Shaping a Nanobody to the Surface of a DUF5678 Domain

A surface that mixes aromatic and aliphatic side chains with charged ones poses a chemical problem for any binder: nonpolar groups gain from being covered, whereas polar groups pay for the water they lose unless they find new partners. The site considered here, formed from helices, strands and loops, belongs to a DUF5678 domain-containing protein from unclassified Betaproteobacteria, and the binder is a nanobody of 126 residues. All structures and effects described are computational predictions, assessed at the binding interface rather than measured.

The target sequence, which may be one domain of the protein, is: MNPAQEAALGRLDASREMFFHEYPNQWIAVNANGTVRAAERFDLLARQPGVDPESFVFAFVRVGARA

The starting nanobody is: QVQLVESGGGLVQAGGSLRLSCAASGNLSGNYVMGWYRQTPGSQRELVATIEASGGKIAGNTNYVDSVKGRFTISGDNAKNTVYLQMSSLKPEDTAVYYCNLLDPGAGIGVVSMYWGQGTQVTVSS

Here is the predicted structure of the unmutated complex.
């Protein structure tokens, strides 16, 4: 993971509660600047303009019947 | 850990065909996304195609970027944990390093484990 992605990871970790509230059961991409993109499918997320896999970290916000 | 090994790249004339393979090994969850990206020098990696795996089977939804629809097909072989990209009607614009990718979201919200292969060069001559 490069430095930009490590910074993006820090931002993702800092905002976990917000992501559970705003993007339940969605894929998200976060960069070092705090830009957030989201979609229900990874391919829809990955093709959004500016979503560079070398500067963004990806997560899936799993909520609900997980337990 | 997961390892991805690509193969099948090479030099081909415009209008020709190639099949890329990506064998996945290691500790995989039951749900993940595999796909192919490509990259030319000086540009970002560009998504080409994805295929979903569910219940340990690489047989879910497939999706393609518009520039390859009708020419490329992504598919899986569950027995070999291998994903293929069948490329047909190749154009010089398809020249790139092709990277296999795997995203394993695991359980709960957390960093998706993202794995890349080393890349395989595809060169389409006119």
């Amino acid at each position: 993971m490069n430095p930009a992605q490590e910074a993006a990871l820090g931002r993702l970790d800092a905002s976990r509660e917000m992501f559970f509230h705003e993007y339940p059961n969605q894929w998200i991409a976060v960069n070092a600047n705090g830009t957030v993109r989201a979609a229900e499918r990874f391919d829809l997320l990955a093709r959004q303009p500016g979503v560079d896999p070398e500067s963004f970290v990806f997560a899936f916000v799993r909520v609900g019947a997980r337990a | 850990q997961v390892q991805l090994v690509e193969s099948g790249g090479g030099l081909v004339q415009a209008g020709g065909s190639l099949r890329l393979s990506c064998a996945a090994s290691g500790n995989l969850s039951g749900n993940y996304v595999m796909g192919w990206y490509r990259q030319t020098p000086g540009s970002q990696r560009e998504l080409v195609a994805t295929i979903e795996a569910s219940g340990g089977k690489i047989a879910g939804n497939t999706n393609y970027v518009d520039s390859v629809k009708g020419r490329f097909t992504i598919s899986g072989d569950n027995a070999k944990n291998t994903v293929y990209l069948q490329m047909s009607s190749l154009k010089p614009e398809d020249t790139a390093v092709y990277y296999c990718n795997l995203l394993d979201p695991g359980a709960g919200i957390g960093v998706v484990s993202m794995y890349w292969g080393q890349g395989t060069q595809v060169t389409v001559s006119s």

Residues are numbered sequentially along each chain, not by an antibody scheme. Each round makes replacements in the reference, the best design so far, and is judged against it. The first reference is the starting nanobody, for which no reliable binding orientation is predicted.

The first round makes the replacement A107G in CDR3, where the alanine has no contacts that can be assigned. When introduced into this binder, A107G has no appreciable effect on predicted binding. The orientation remains uncertain, and removing a methyl group presumably offers nothing to fix it. The reference stays.

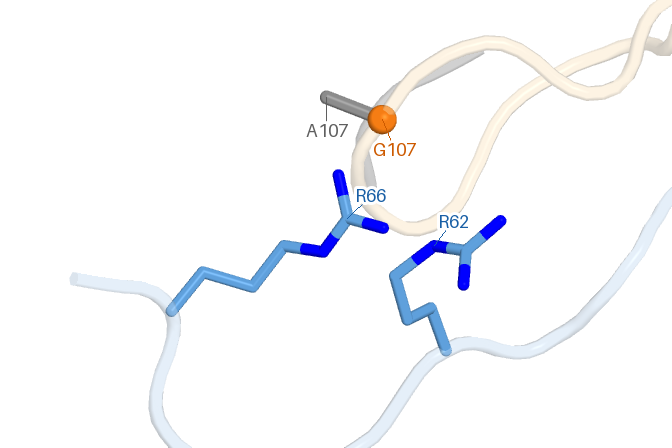
A107G near target R62 and R66, with the old side chain in gray, the new one in orange and target residues in blue. Each close-up shows one of several predicted models, with close polar atoms joined by dashes; the text counts only contacts that most of the models share.

The second round changes two CDR3 neighbours, I109M/G110M, neither of which has a defined partner. Predicted affinity following these replacements turns out higher, and the variant becomes the reference. The nanobody now has a defined orientation. M109 lies against target L12, F19, F20 and V61 and hydrogen-bonds through its backbone to target R16, while M110 grazes target F58, A59 and F60. Flexible, nonpolar methionines plausibly mould themselves to this patch, though their separate effects are unknown.

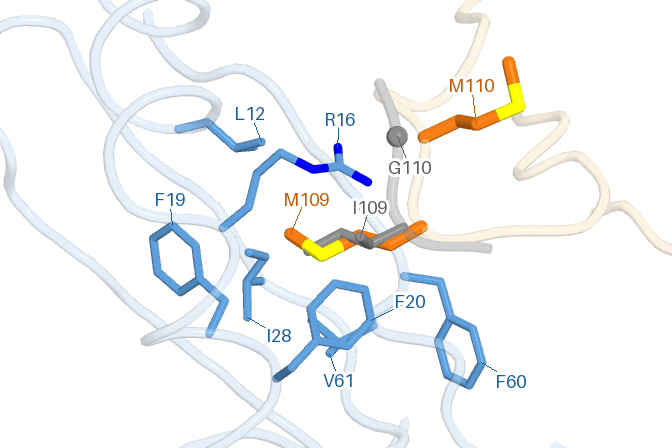
I109M/G110M with target L12, R16, F19, F20, F60 and V61.

The third round, E52D, shortens a CDR2 glutamate that only brushes target R41. For this variant, the computed strength of binding persists, and the reference is retained. The aspartate has no lasting contact, and binder M109 loses target F19 and V61. The glutamate's marginal contact probably contributes little.

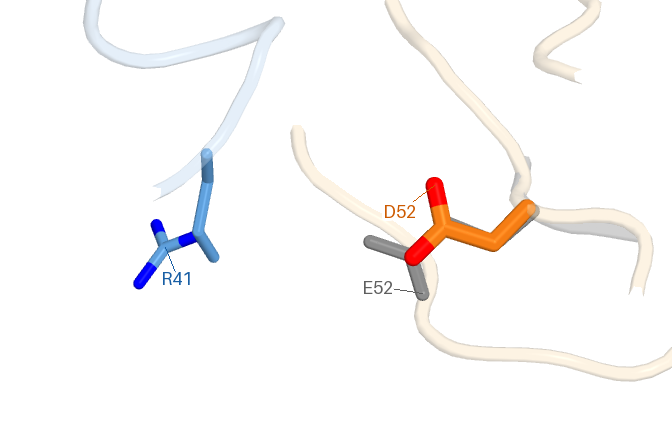
E52D with target R41.

The fourth round introduces V112A in CDR3. The valine touches target W27, F58 and A59, and its backbone is hydrogen-bonded to that of F58. The predicted verdict is an improved binder, which becomes the reference. Alanine keeps the hydrogen bond and the contacts with W27 and F58. Binder L103 gains target W27, while binder G106 loses a backbone bond to target R62. A smaller side chain may let the loop sit more comfortably against the target strand.

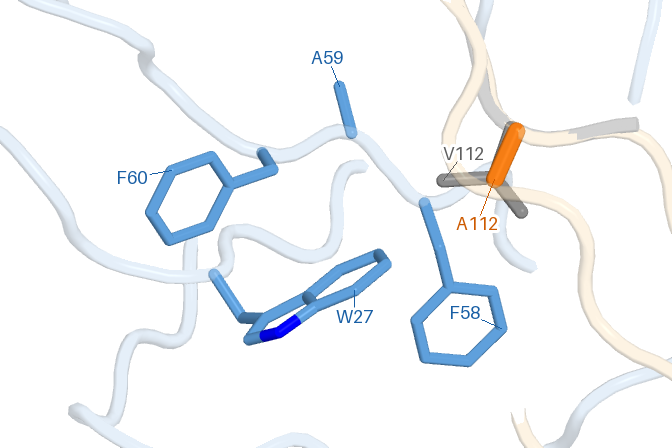
V112A with target W27, F58, A59 and F60.

The fifth round combines P105A/A112I in CDR3. The proline rests on target W27, and the alanine has the contacts just described. Together the replacements severely impair predicted binding and are discarded. A105 still touches W27, but I112, lying against target F58 and A59, lacks the backbone bond. Binder V111 also loses target L9, although other contacts form elsewhere. A branched side chain may push the backbones apart, but losing the proline could also matter.

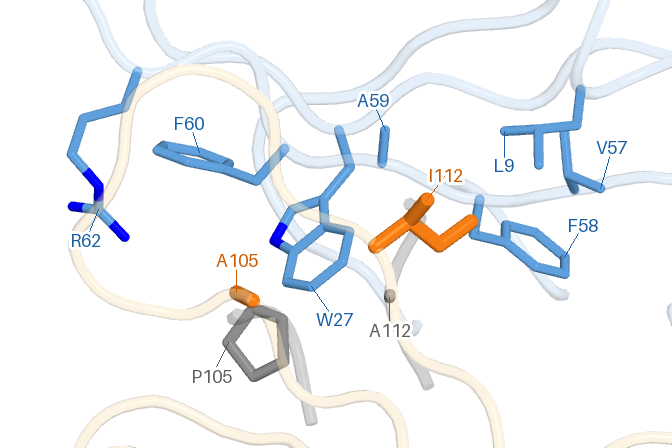
P105A/A112I with target W27, F58, A59 and F60.

The sixth round, L103K, replaces a CDR3 leucine that lies against target W27 and F42. Computed affinity turns out much lower, so the reference stands. The variant no longer has a reliable orientation at all. A long, charged side chain is probably hard to accommodate beside these rings, where it would shed water without an obvious acidic partner.

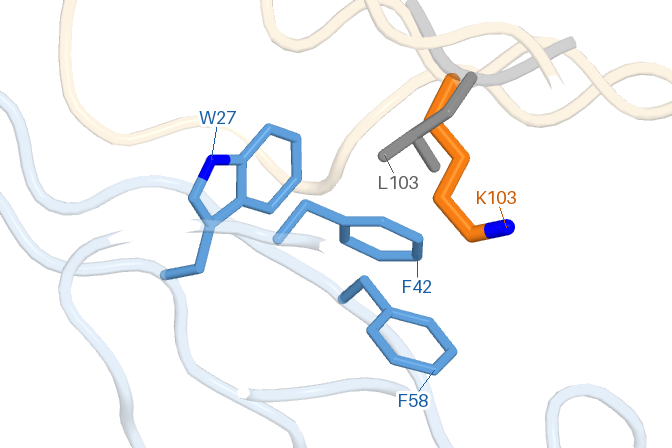
L103K with target W27, F42 and F58.

The seventh round pairs V33I in CDR1 with P105L in CDR3. The valine only skims target F42, and the proline touches target W27. For this variant, the predicted strength of binding grows, and it becomes the reference. I33 reaches both W27 and F42, and L105 stays on W27. Binder M110 gains target F20 and V61 and a backbone bond with target F60, while binder A112 leaves W27. Fuller coverage of the rings and a resettled loop may both contribute, and neither replacement can be credited alone.

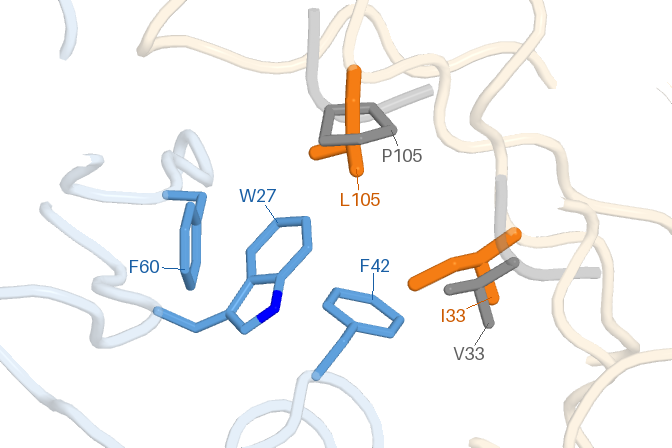
V33I/P105L with target W27, F42 and F60.

The eighth round tests T50W/V111T. The CDR2 threonine touches target F42, and the CDR3 valine touches target L9, L12 and A59. The computed verdict is a greatly impaired binder, which is set aside. W50 covers target F42 and D43, but T111 holds no lasting contact. Binder N63 loses its hydrogen bond to D43, and binder M110 its backbone bond with target F60. Either a hydroxyl facing nonpolar residues or the bulk of the indole could be responsible.

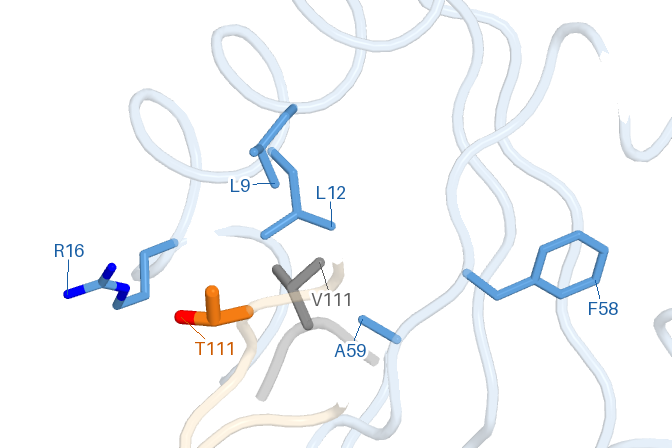
V111T with target L9, L12 and A59.

The ninth round changes that threonine alone, by T50Y, at its contact with target F42. The replacement has essentially no effect on predicted binding and is not kept. Tyrosine touches target F42 and D43, while binder L47 exchanges its contact with D43 for a backbone bond to target R47. The position appears to tolerate a ring without profiting from it.

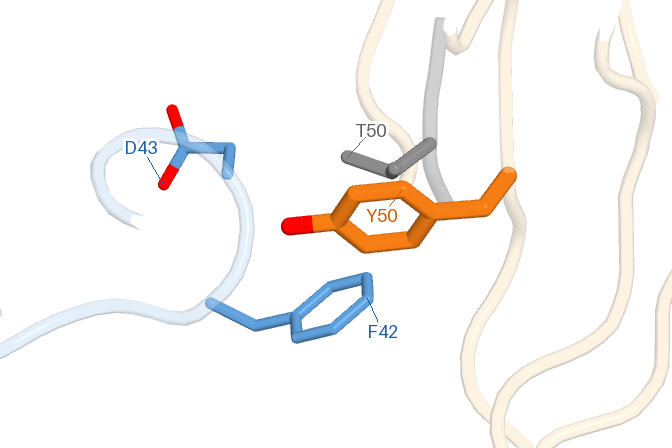
T50Y with target F42 and D43.

The tenth round, V111W, enlarges the valine that meets target L9, L12 and A59. Predicted affinity turns out lower, and the valine stays. Tryptophan keeps the two leucines but loses A59. A compact side chain probably fits between the target's helix and strand better than a broad, rigid ring.

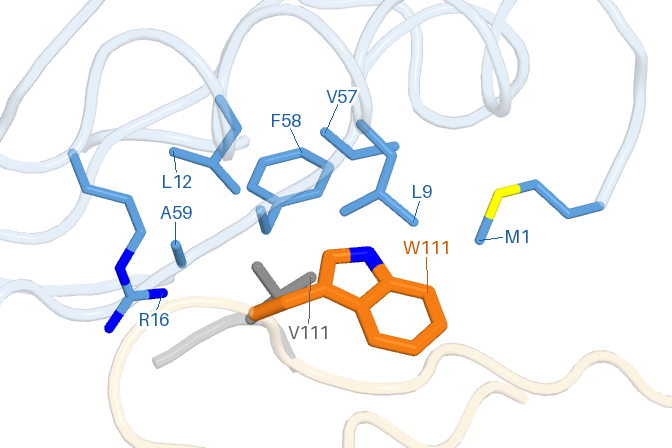
V111W with target L9, L12 and A59.

The eleventh round makes G106R/M114N in CDR3. The glycine has no stable partner, and the methionine lies on target F58. The computed strength of binding persists, leaving the reference unchanged. R106 likewise finds no partner, N114 lightly touches target P53 and F58, and binder L105 gains target F60. That gain might offset the weaker contact at 114, though the two replacements cannot be disentangled.

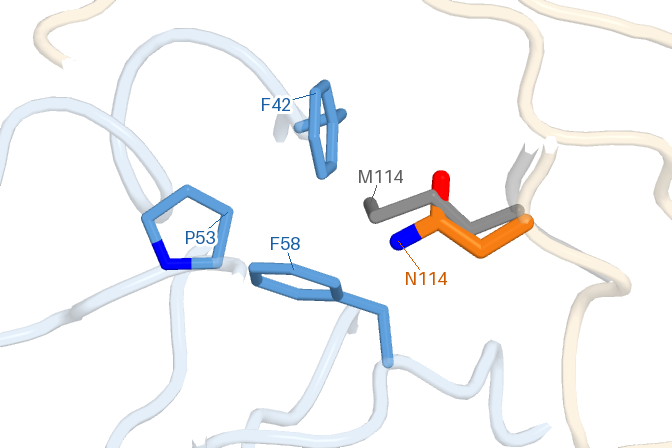
M114N with target P53 and F58.

The twelfth round introduces M110I/A112N. The methionine spans target L12, R16, F20, A59 and V61 and pairs its backbone with target F60, while the alanine pairs with target F58. The predicted verdict is a much poorer binder, and both replacements are dropped. I110 retains only R16. N112 keeps its backbone bond, touches target W27 and A59, and hydrogen-bonds to the backbone of F60. Binder K69 also approaches the like-charged target R47. The loss of methionine's reach is a plausible cause, although added bulk at 112 may contribute.

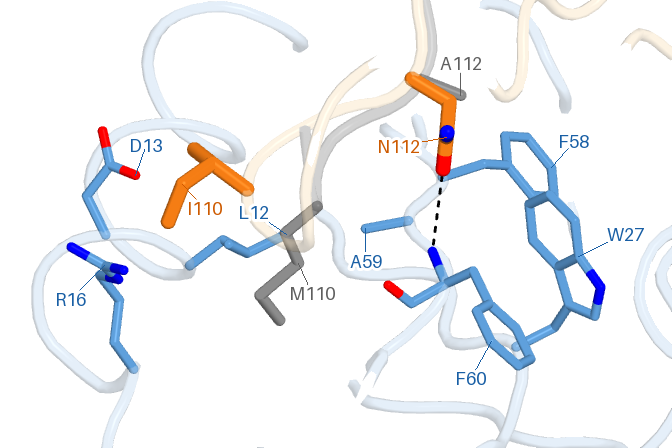
M110I/A112N with target L12, R16, W27, F58, A59 and F60.

The thirteenth round, L103F, returns to the leucine on target W27 and F42. When introduced into this binder, it sharply impairs predicted binding and is rejected. Phenylalanine touches target F42 and F58 but no longer W27. Since lysine also fares badly, space may be limited here, and aromatic neighbours evidently do not guarantee that another ring will fit.

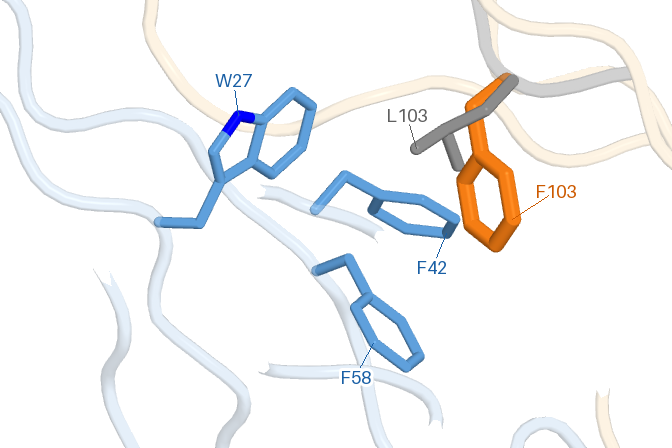
L103F with target W27, F42 and F58.

The fourteenth round makes A112L alone, at the alanine whose backbone pairs with target F58. Modelled affinity turns out lower, so alanine remains. Leucine keeps the bond and adds contacts with target W27 and A59, but binder N63 loses its hydrogen bond to target D43. Extra bulk may shift the nanobody at a cost elsewhere, consistent with the poorer showing of the variants carrying valine, isoleucine or asparagine here.

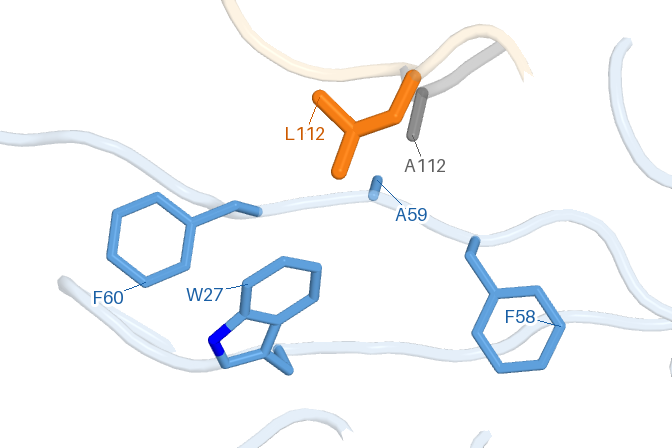
A112L with target W27, F58, A59 and F60.

The fifteenth round tests M110R/M114G. The first methionine covers the patch around target L12, F20 and V61, and the second rests on target F58. The predicted strength of binding shrinks greatly, and the reference holds. R110 merely grazes target F58, A59 and F60, without the backbone bond, and G114 has no steady contact. Binder M109 takes up F20 and V61, while binder Q44 loses its bond to the backbone of target V51. A charge probably suits this patch poorly, but removing the side chain at 114 may share the cost.

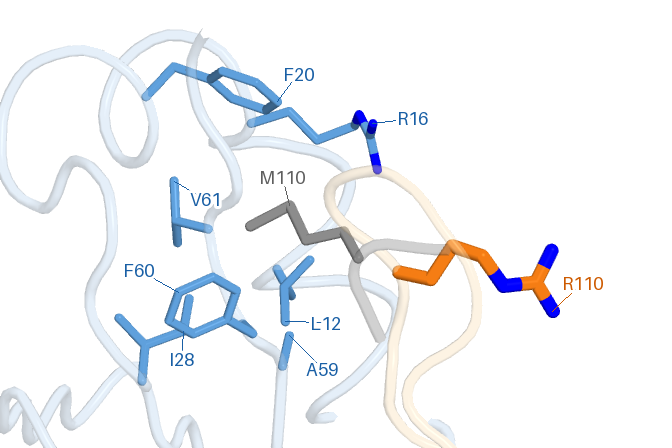
M110R with target L12, R16, F20, A59, F60 and V61.

The sixteenth round, M114V, changes only the methionine on target F58. The computed verdict is an impaired binder, which is not adopted. Valine makes no lasting contact, and binder K69 comes close to target R47, a potentially repulsive pairing. Reach may matter more here than nonpolar character, since the tolerated asparagine variant still touches F58.

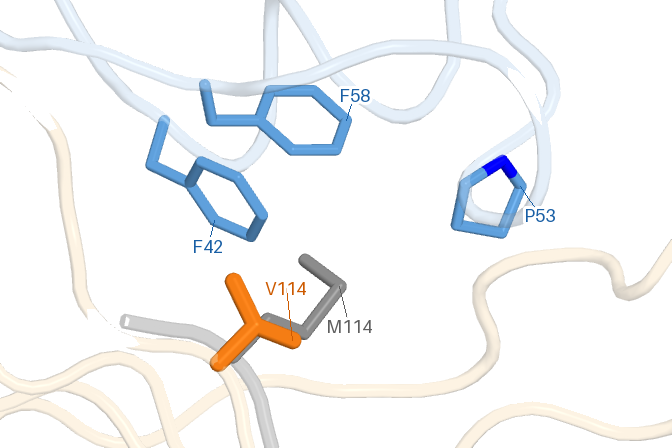
M114V with target F42, P53 and F58.

The seventeenth round, L105I, exchanges the leucine on target W27 for its isomer. The replacement leaves predicted binding about the same, and leucine is kept. Isoleucine also rests on W27, although binder M110 loses target F20. The indole seems to accept either branching pattern.

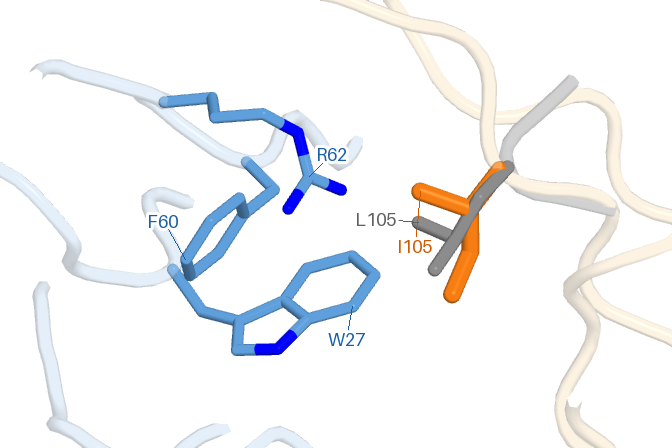
L105I with target W27, F60 and R62.

The eighteenth round makes L103N at the leucine touching target W27 and F42. Predicted affinity turns out higher, and the variant becomes the reference. Asparagine keeps only F42, while binder L105 gains target F60 and binder M114 gains target P53. No hydrogen bond from the amide to the target accounts for the improvement. A smaller, neutral residue may let its neighbours settle closer, which would also fit the results with lysine and phenylalanine.

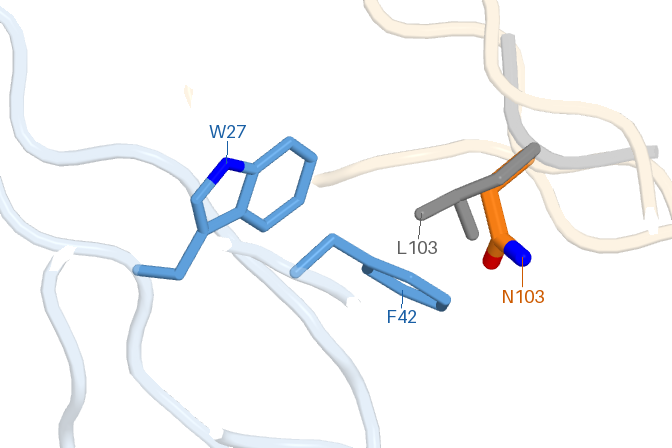
L103N with target W27 and F42.

The nineteenth round, N101P, replaces an asparagine at the base of CDR3 that only just touches target F42. The computed strength of binding shrinks drastically, and the reference is retained. Proline has no steady contact, but so small a loss hardly explains the result. Its constrained backbone and missing amide hydrogen may distort the loop.

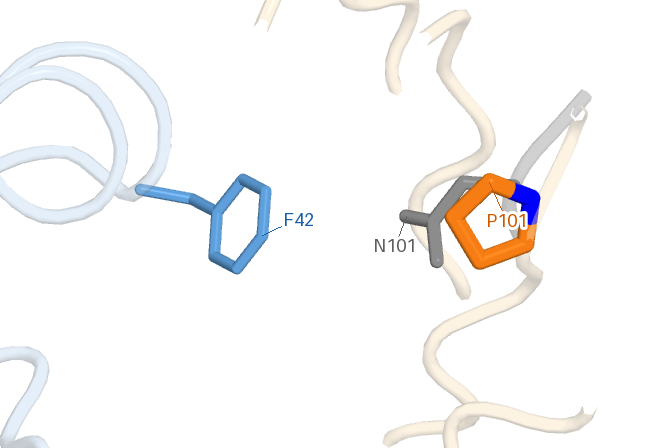
N101P with target F42.

The best design is therefore that of the eighteenth round, carrying V33I/L103N/P105L/I109M/G110M/V112A. It is predicted to bind far better than the starting nanobody, with a confidently modelled interface.

Its sequence is: QVQLVESGGGLVQAGGSLRLSCAASGNLSGNYIMGWYRQTPGSQRELVATIEASGGKIAGNTNYVDSVKGRFTISGDNAKNTVYLQMSSLKPEDTAVYYCNLNDLGAGMMVASMYWGQGTQVTVSS

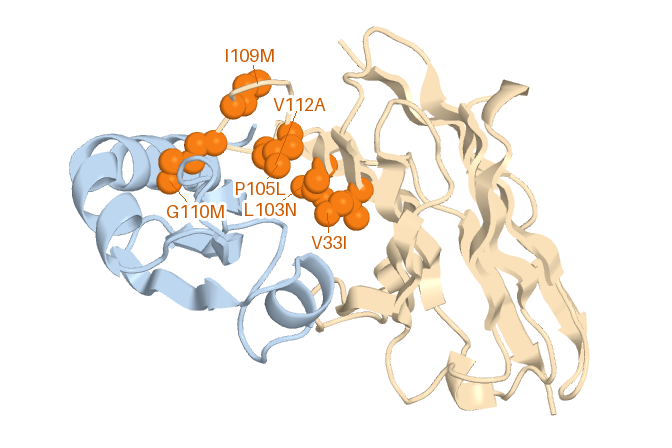
The whole final complex, with the target in pale blue, the binder in pale orange and side chains that differ from the start as orange spheres.

For this target, the predictions favor a CDR3 that pairs with the exposed strand while covering the nonpolar residues around it. The backbones of binder 110 and 112 bond to target F60 and F58, respectively. Position 110 appears to need a long, flexible, nonpolar side chain, with methionine reaching target L12, F19, F20, A59 and V61. Position 111 suits a compact valine against target L9 and L12, position 112 a small alanine, and position 114 a side chain able to reach target P53 and F58. Around target W27 and F42, the favored arrangement has aliphatic residues at binder 33 and 105 and a small, neutral asparagine at 103.

The unchanged framework completes the modelled interface, although its contribution is untested. Binder Y37 and W116 rest on target P53, binder R45 forms a salt bridge with target E54, and binder N63 hydrogen-bonds to target R41 and D43. Binder Q44 bonds to the backbone of target V51, and the backbone of binder Y64 to target R47.

The predictions disfavor lysine or phenylalanine at binder 103, tryptophan at 111, bulk at 112, valine at 114 and proline at 101. Isoleucine or arginine at 110 and threonine at 111 are also suspect, though seen only alongside other replacements. Throughout, added contacts appear worthwhile only when they leave the backbone pairing and the neighbouring side chains well seated.